# Nanobody design against ribosomal protein uL18

The target was uL18, a protein of the large ribosomal subunit, from a member of the bacterial candidate phyla. The site consisted of a short strand, the loop following it, and the faces of two helices. All structures and binding effects described here were inferred by computation, and none was observed in an experiment.

Target sequence: MSISDKQRLRTARARRTRARMHGTAACPRLSVFRSAKHFSAQLIDDDAGRTLAAVSDKGIQAESPTAAAQQLGVLMASQAKNIKVDCVVFDRGAYAYHGRVKAFADGARSGGLIF

Starting nanobody: QVQLQESGGGLVQPGSSLRLSCAASGFNFDKYSFHWVRQAPGKGPEWVSIIFDIPDGANYATSVKGRFSISRDNPSKTLYLQMNSLRPEDSAVYYCAREGVGDEPTSLGEIFWAYRGQGTQVTVSS

Structure prediction before any mutation:
Amino acid sequence: MSISDKQRLRTARARRTRARMHGTAACPRLSVFRSAKHFSAQLIDDDAGRTLAAVSDKGIQAESPTAAAQQLGVLMASQAKNIKVDCVVFDRGAYAYHGRVKAFADGARSGGLIF
Amino acid sequence: QVQLQESGGGLVQPGSSLRLSCAASGFNFDKYSFHWVRQAPGKGPEWVSIIFDIPDGANYATSVKGRFSISRDNPSKTLYLQMNSLRPEDSAVYYCAREGVGDEPTSLGEIFWAYRGQGTQVTVSS
């Protein structure tokens, strides 16, 4: 197997992984965005190409960025209930599963989101 | 018209307990999640706790977990915050807030501004 063939296999695996991060109205994709100072998240119906809910940690004082992210996860779970959603596909993108991303996910699960 | 009225605050010594109440009217109380948010002088609002519209649905800020307990009584349309082991840093105006609804971005600060009462003062003096 040549180096070029190995590169093609890695690219194909990455594409399959991204395709599996597909949300529907019944089980939307929970996508996160992390900036230097803020964290935000969206519930996305990829079939409809539509954002169902979006939240951010702006406008509140928290003891740490991870505390804010955890609180935002709880808020996302509450907003999901408002649209009768309890199932999501968690899309952390390229972010590692720790720090703010993990805190957000923990908050969302504690609020009843299943993923 | 959404109306929320907090009560039960006061001046207490460190280590004391207080129970805050929030009387709600003008909307279907049973269908909403509620928050407690506090604001000390010269500081921004700080989220304290949430209770969902289902059983077993409560969550807390790290700074109060294990000391504070949120509850609701749907028949009386009243939200409560039991505060135990109070500390001077818990001194603040405490607000109850109903969640907003919609498909637009919702920030934690927007919840605090949109649907809250006048607040009740809690002072823990050391």
């Amino acid at each position: 197997m040549s180096i070029s063939d190995k590169q093609r296999l890695r690219t194909a695996r990455a594409r399959r992984t991204r395709a599996r991060m597909h949300g529907t109205a019944a089980c939307p994709r929970l996508s996160v965005f992390r900036s230097a100072k803020h964290f935000s998240a969206q519930l996305i119906d990829d079939d409809a190409g539509r954002t169902l809910a979006a939240v951010s940690d702006k406008g509140i004082q928290a003891e740490s960025p991870t505390a804010a992210a955890q609180q935002l996860g709880v808020l996302m779970a509450s907003q999901a209930k408002n649209i009768k959603v309890d199932c999501v596909v968690f899309d952390r993108g390229a972010y590692a599963y720790h720090g703010r991303v993990k805190a957000f996910a923990d908050g969302a699960r504690s609020g009843g989101l299943i993923f | 018209q959404v109306q929320l009225q907090e009560s039960g605050g006061g001046l207490v010594q460190p280590g004391s307990s207080l129970r805050l109440s929030c009387a709600a009217s003008g909307f279907n109380f049973d269908k909403y999640s509620f928050h407690w948010v506090r604001q000390a002088p010269g500081k921004g609002p700080e989220w304290v706790s949430i209770i969902f519209d289902i059983p077993d649905g409560a969550n807390y800020a790290t700074s109060v977990k294990g000391r504070f307990s949120i509850s609701r009584d749907n028949p009386s349309k009243t939200l409560y915050l039991q505060m135990n082991s109070l500390r001077p840093e818990d001194s603040a105006v405490y607000y109850c807030a109903r969640e907003g609804v919609g498909d637009e971005p919702t920030s934690l600060g927007e919840i605090f501004w949109a649907y809250r009462g006048q607040g009740t003062q809690v002072t823990v003096s050391s």

Residues are numbered sequentially along each chain, not by an antibody scheme.

In the starting model, residues 105 to 109 of the binder's CDR3 ran alongside target A54 to K58, pairing backbone to backbone, while binder L108 and I111 rested against target L75. CDR2 covered the helical surface around target V74, S78, K81, S110 and G111, and the framework reached target I60, Q61, E63 and Q71. Each variant made one change to the running best and was compared with it.

## CDR3 at target K58 and L75

The first variant changed G to A at position 109 in CDR3, where the glycine formed a backbone-to-backbone hydrogen bond with target K58. It ranked far worse and was dropped. No reliable pose emerged for the complex. Glycine fits tight spaces and adopts backbone angles that other residues resist, so even a methyl group may have disturbed the pairing.

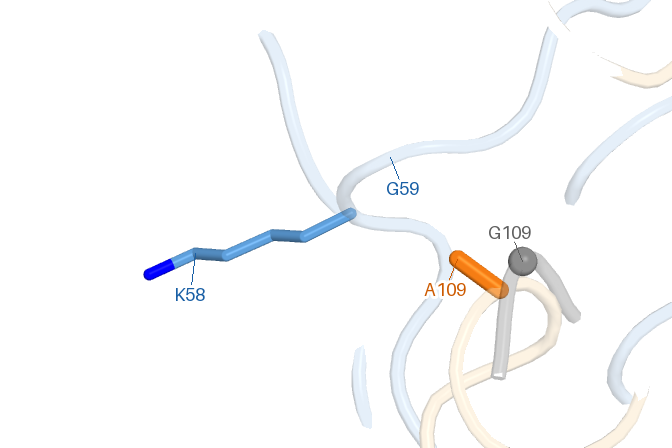
G to A at binder position 109, with the old residue in gray, the new side chain in orange, and target K58 and G59 in blue. These views use one predicted model apiece and draw its polar contacts as dashes; the description keeps to bonds found in a majority of the models.

The same glycine, with its backbone bond to target K58, was next replaced by a long, positively charged residue: G to R at position 109. The calculation strongly disfavored this variant, and glycine stayed. The binder could not be placed with confidence. Repulsion from the target lysine was conceivable, but the alanine result pointed more toward limited space or backbone strain.

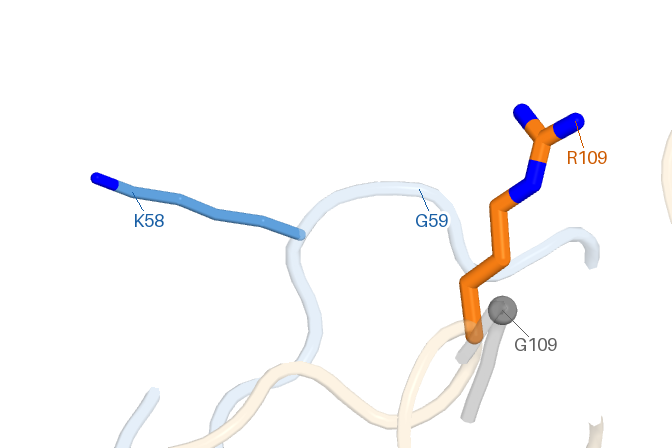
G to R at binder position 109, beside target K58 and G59.

A change of I to L at position 111 altered a CDR3 side chain that lay against target L75. The ranking was essentially unchanged, so the starting design remained the running best. Leucine kept the L75 contact. Elsewhere, binder D53 gained a salt bridge to target K81, while binder S33 lost its hydrogen bond to target S78 and binder P45 lost contact with target I60. The two similarly sized hydrophobic residues appeared to cover L75 about equally well.

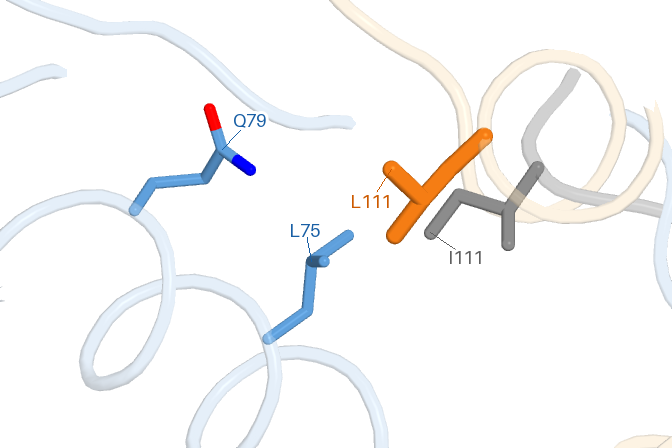
I to L at binder position 111, with target L75 and Q79.

## The helix from target Q71 to N82

In CDR2, I to D at position 54 replaced an isoleucine that leaned on target K81. This was predicted to impair binding severely and was not kept. The model gave no trustworthy pose. Although aspartate can pair with lysine, the isoleucine may have been covering the hydrocarbon part of that side chain, a role poorly suited to a short, charged group.

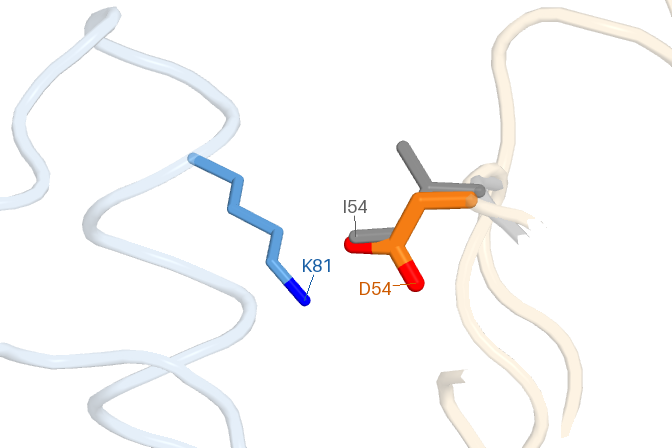
I to D at binder position 54 near target K81, with the variant laid onto the earlier design's pose.

Back in CDR3, I to S at position 111 put a small polar residue where isoleucine touched target L75. The variant ranked worse, and isoleucine was retained. Its contacts could not be assigned reliably. Given that leucine had been tolerated, the likely cause was a loss of hydrophobic cover over L75.

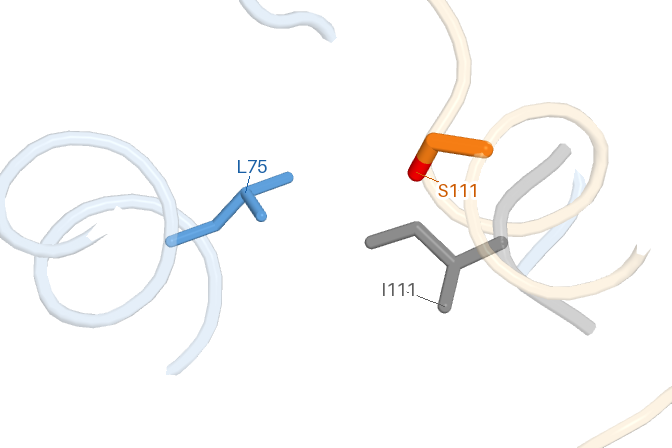
I to S at binder position 111, next to target L75.

The change of E to V at position 99 replaced a CDR3 glutamate that was hydrogen-bonded to target S78. It was disfavored by the calculation and set aside. No dependable model of the complex resulted, but valine's side chain cannot form hydrogen bonds, which plausibly cost the binder its link to the serine.

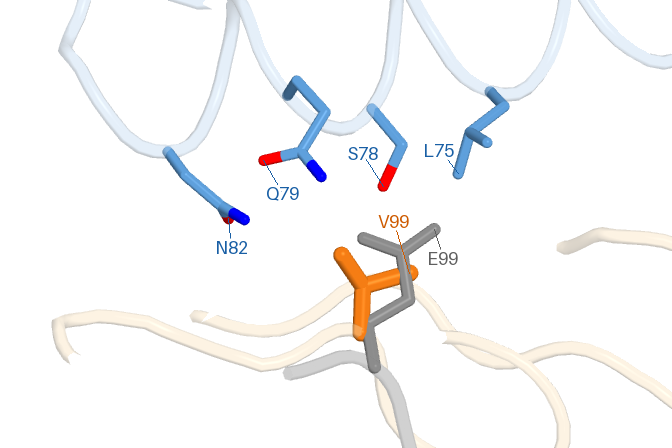
E to V at binder position 99, with target L75, S78, Q79 and N82.

Another variant changed L to I at position 108. This CDR3 leucine paired its backbone with target S56 and set its side chain against target I60 and L75. The result ranked far worse, leaving the running best as it was. The binder had no convincing placement. Since the two residues are isomers, shape was the probable issue: isoleucine branches closer to the backbone and may not have fitted between the target's loop and helix.

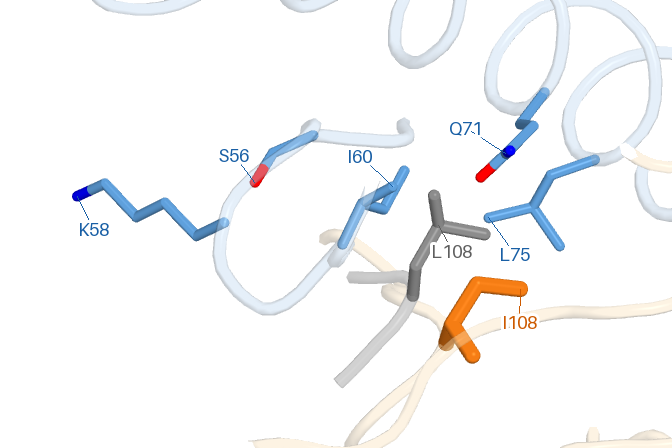
L to I at binder position 108, among target S56, K58, I60, Q71 and L75.

## The strand and loop from target A54 to K58

The change of T to I at position 106 involved a CDR3 residue whose backbone was hydrogen-bonded to the backbones of target A54 and S56. It was predicted to improve binding, and this variant became the running best. Isoleucine preserved the pairing. Binder L108 gained contact with target Q71, while binder P45 lost contact with target I60. Both threonine and isoleucine branch at the beta carbon and suit extended strands, so the more hydrophobic one may have helped seat CDR3, although no new contact at position 106 itself explained the gain.

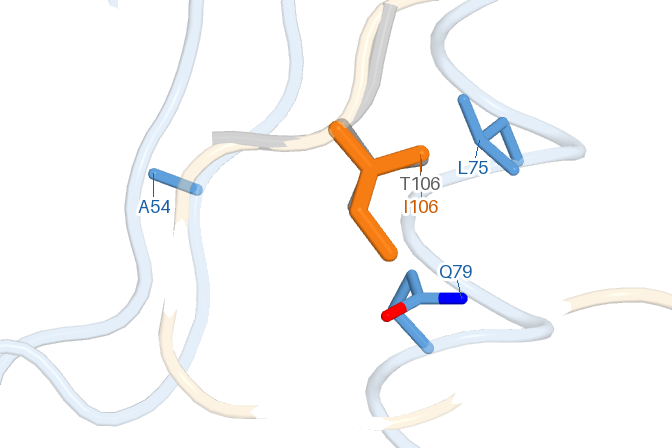
T to I at binder position 106, with target A54, L75 and Q79.

One residue earlier, P to T at position 105 replaced a proline resting on target A54. The calculation had no clear preference, and proline was kept. Threonine touched target V55 as well as A54. The extra contact may have been too minor to matter, or offset by the loss of proline's rigidity.

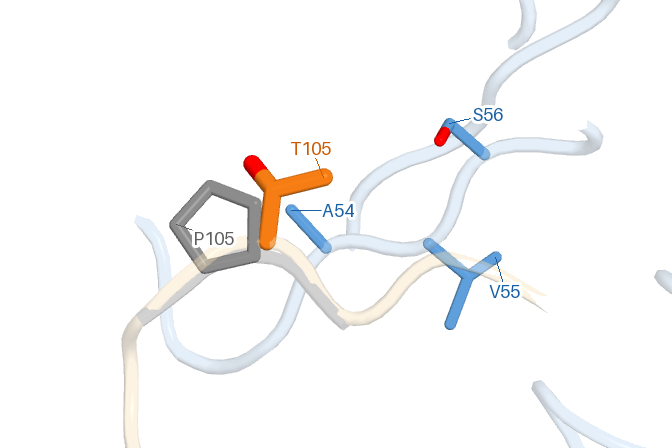
P to T at binder position 105, along target A54, V55 and S56.

With G to E at position 109, an acidic residue took the place of the glycine bonded to the backbone of target K58. Predicted binding was greatly impaired, and the change was discarded. The pose was too uncertain to interpret. Neutral, positive and negative replacements had now fared alike, suggesting that having a side chain at all mattered more than its charge.

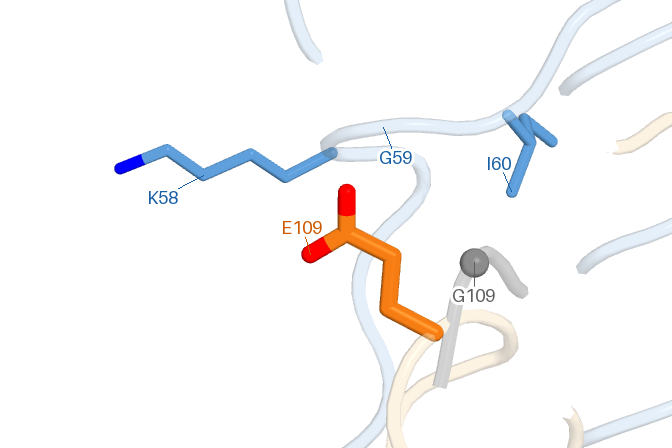
G to E at binder position 109, beside target K58, G59 and I60.

Next came I to F at position 106, where the isoleucine's backbone paired with target A54 and S56. This variant ranked worse, so isoleucine remained. No well-defined complex was obtained. Hydrophobicity alone was apparently insufficient, as the ring may have been too bulky or the beta branch may have been needed to support the strand.

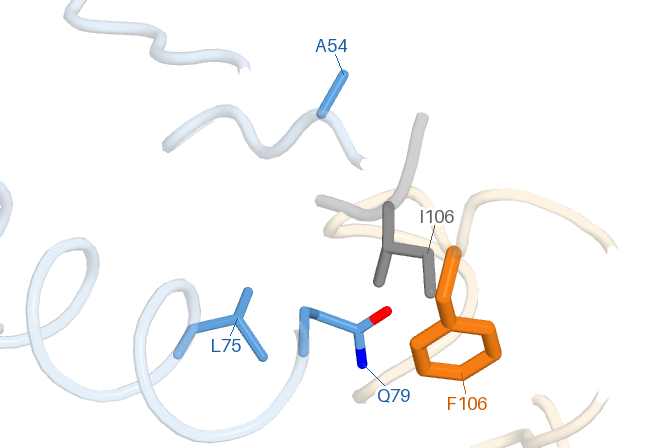
I to F at binder position 106 near target A54, L75 and Q79, with the variant superimposed on the earlier design's pose.

## The helical surface around target L75, S78 and G111

A change of E to N at position 99 shortened and neutralized the glutamate, which in the running best touched target L75 and hydrogen-bonded to target S78. The calculation disfavored it, and it was not carried forward. The binder's placement was uncertain. Asparagine can form hydrogen bonds, so the result suggested that glutamate's reach or charge also mattered.

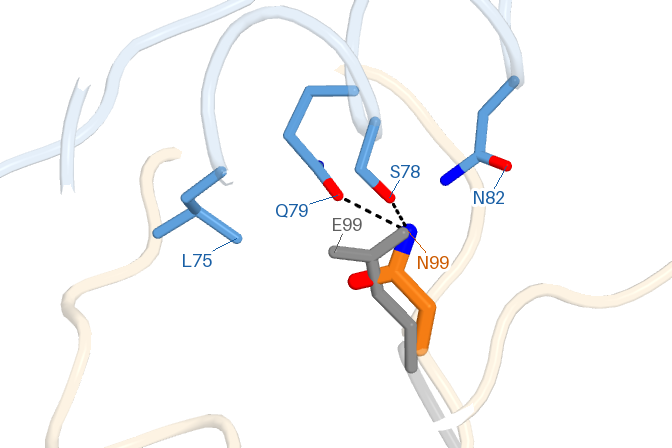
E to N at binder position 99, with target L75, S78, Q79 and N82.

In CDR2, F to W at position 52 enlarged an aromatic residue that sat against target V74, S78 and G111. The variant ranked better and took over as the running best. Tryptophan kept those contacts, reached target K81 and formed a hydrogen bond to S78, while binder S33 lost its own bond to that serine. The indole probably suited this partly polar patch because it combines a broad packing surface with a hydrogen-bond donor.

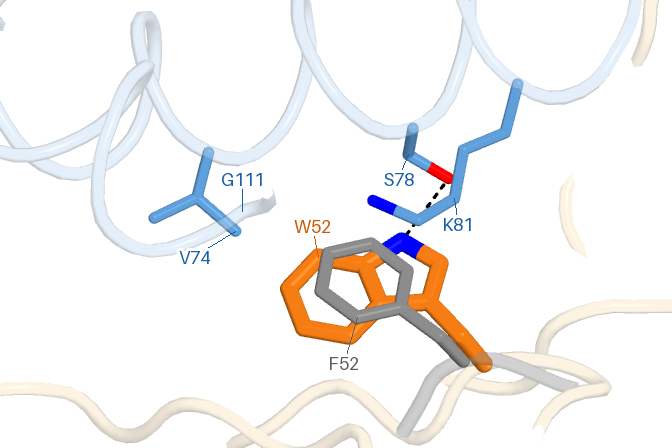
F to W at binder position 52, with target V74, S78, K81 and G111.

The following variant changed E to S at position 99, where glutamate now formed hydrogen bonds with target S78, Q79 and N82. It was strongly disfavored, and glutamate stayed. No credible pose was found. Serine was probably too short to span these polar residues, and like valine and asparagine it lacked the negative charge.

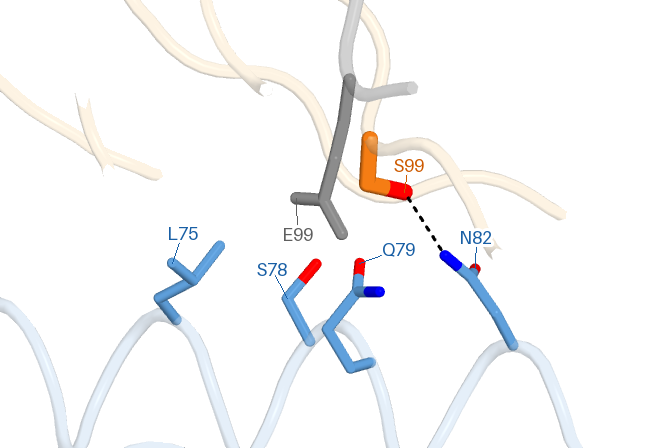
E to S at binder position 99, near target L75, S78, Q79 and N82.

The change of L to H at position 108 replaced a leucine that by then lay among target D57, I60, Q71, L72 and L75, with its backbone still paired to target S56. A large loss of binding was predicted, and leucine was retained. The model did not settle on a reliable arrangement. A flat, polar imidazole was presumably a poor match for this largely hydrophobic recess, which had already seemed sensitive to shape.

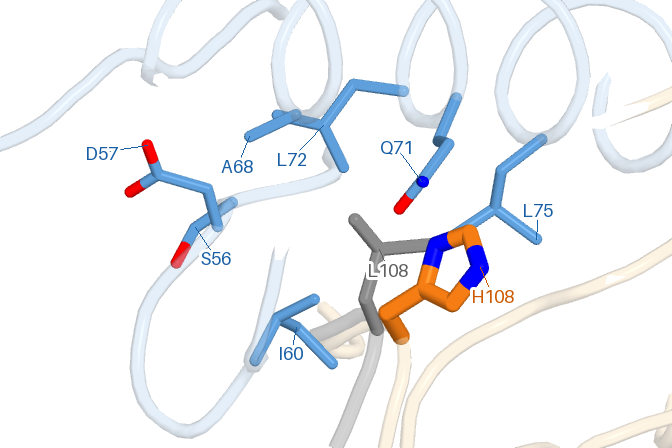
L to H at binder position 108, among target S56, D57, I60, A68, Q71, L72 and L75.

In CDR2, G to Y at position 57 put a large aromatic residue where glycine had made no consistent contact with the target. The calculation favored this variant, making it the running best. Tyrosine hydrogen-bonded to target S110 and lay against both S110 and G111, although binder W52 lost contact with target V74. The gain probably came from extending the interface over small target residues that left room for a ring.

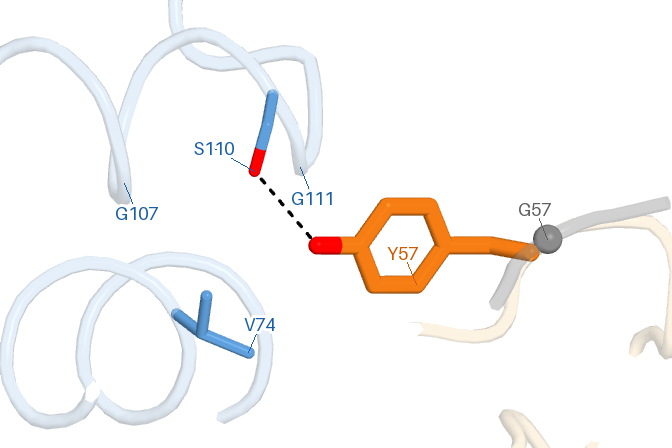
G to Y at binder position 57, with target V74, G107, S110 and G111.

## The whole interface

The best design overall carried T to I at position 106, F to W at position 52 and G to Y at position 57. It ranked far better than the starting nanobody, and its interface was predicted with confidence.

Final nanobody: QVQLQESGGGLVQPGSSLRLSCAASGFNFDKYSFHWVRQAPGKGPEWVSIIWDIPDYANYATSVKGRFSISRDNPSKTLYLQMNSLRPEDSAVYYCAREGVGDEPISLGEIFWAYRGQGTQVTVSS

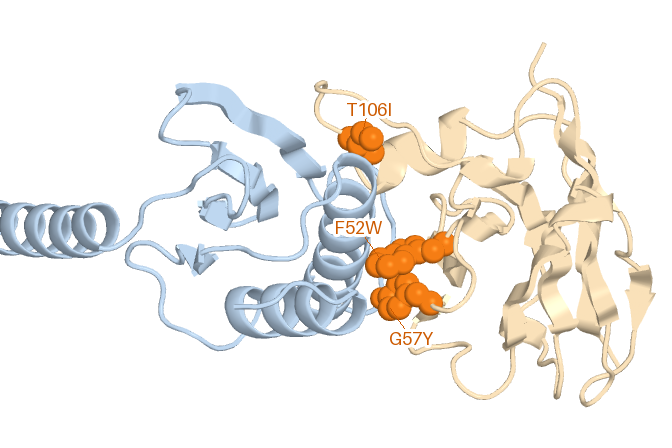
The whole final complex, with the target in pale blue, the binder in pale orange, and the side chains that differ from the start as orange spheres.

Along the target's strand and loop, the predictions favored a CDR3 that paired its backbone with A54, S56 and K58. On the binder, that meant beta-branched isoleucine at 106, leucine at 108 to fit against target I60, L72 and L75, and glycine at 109. Position 111 accepted isoleucine or leucine as cover for target L75, and position 105 accepted proline or threonine.

On the helices, the predictions favored a long, acidic glutamate at binder position 99, facing target S78, Q79 and N82, and aromatic residues able to form hydrogen bonds in CDR2: tryptophan at 52 against target S78 and tyrosine at 57 against target S110. The salt bridge from binder D53 to target K81 and the contacts of binder P45, W47, N59 and S63 also featured in the final model, but those positions were never varied.

The changes the predictions argued against were adding a side chain at 109, altering leucine's shape or polarity at 108, and using a shorter, neutral residue at 99. They also disfavored phenylalanine at 106, serine at 111, and aspartate in place of the hydrophobic isoleucine at 54.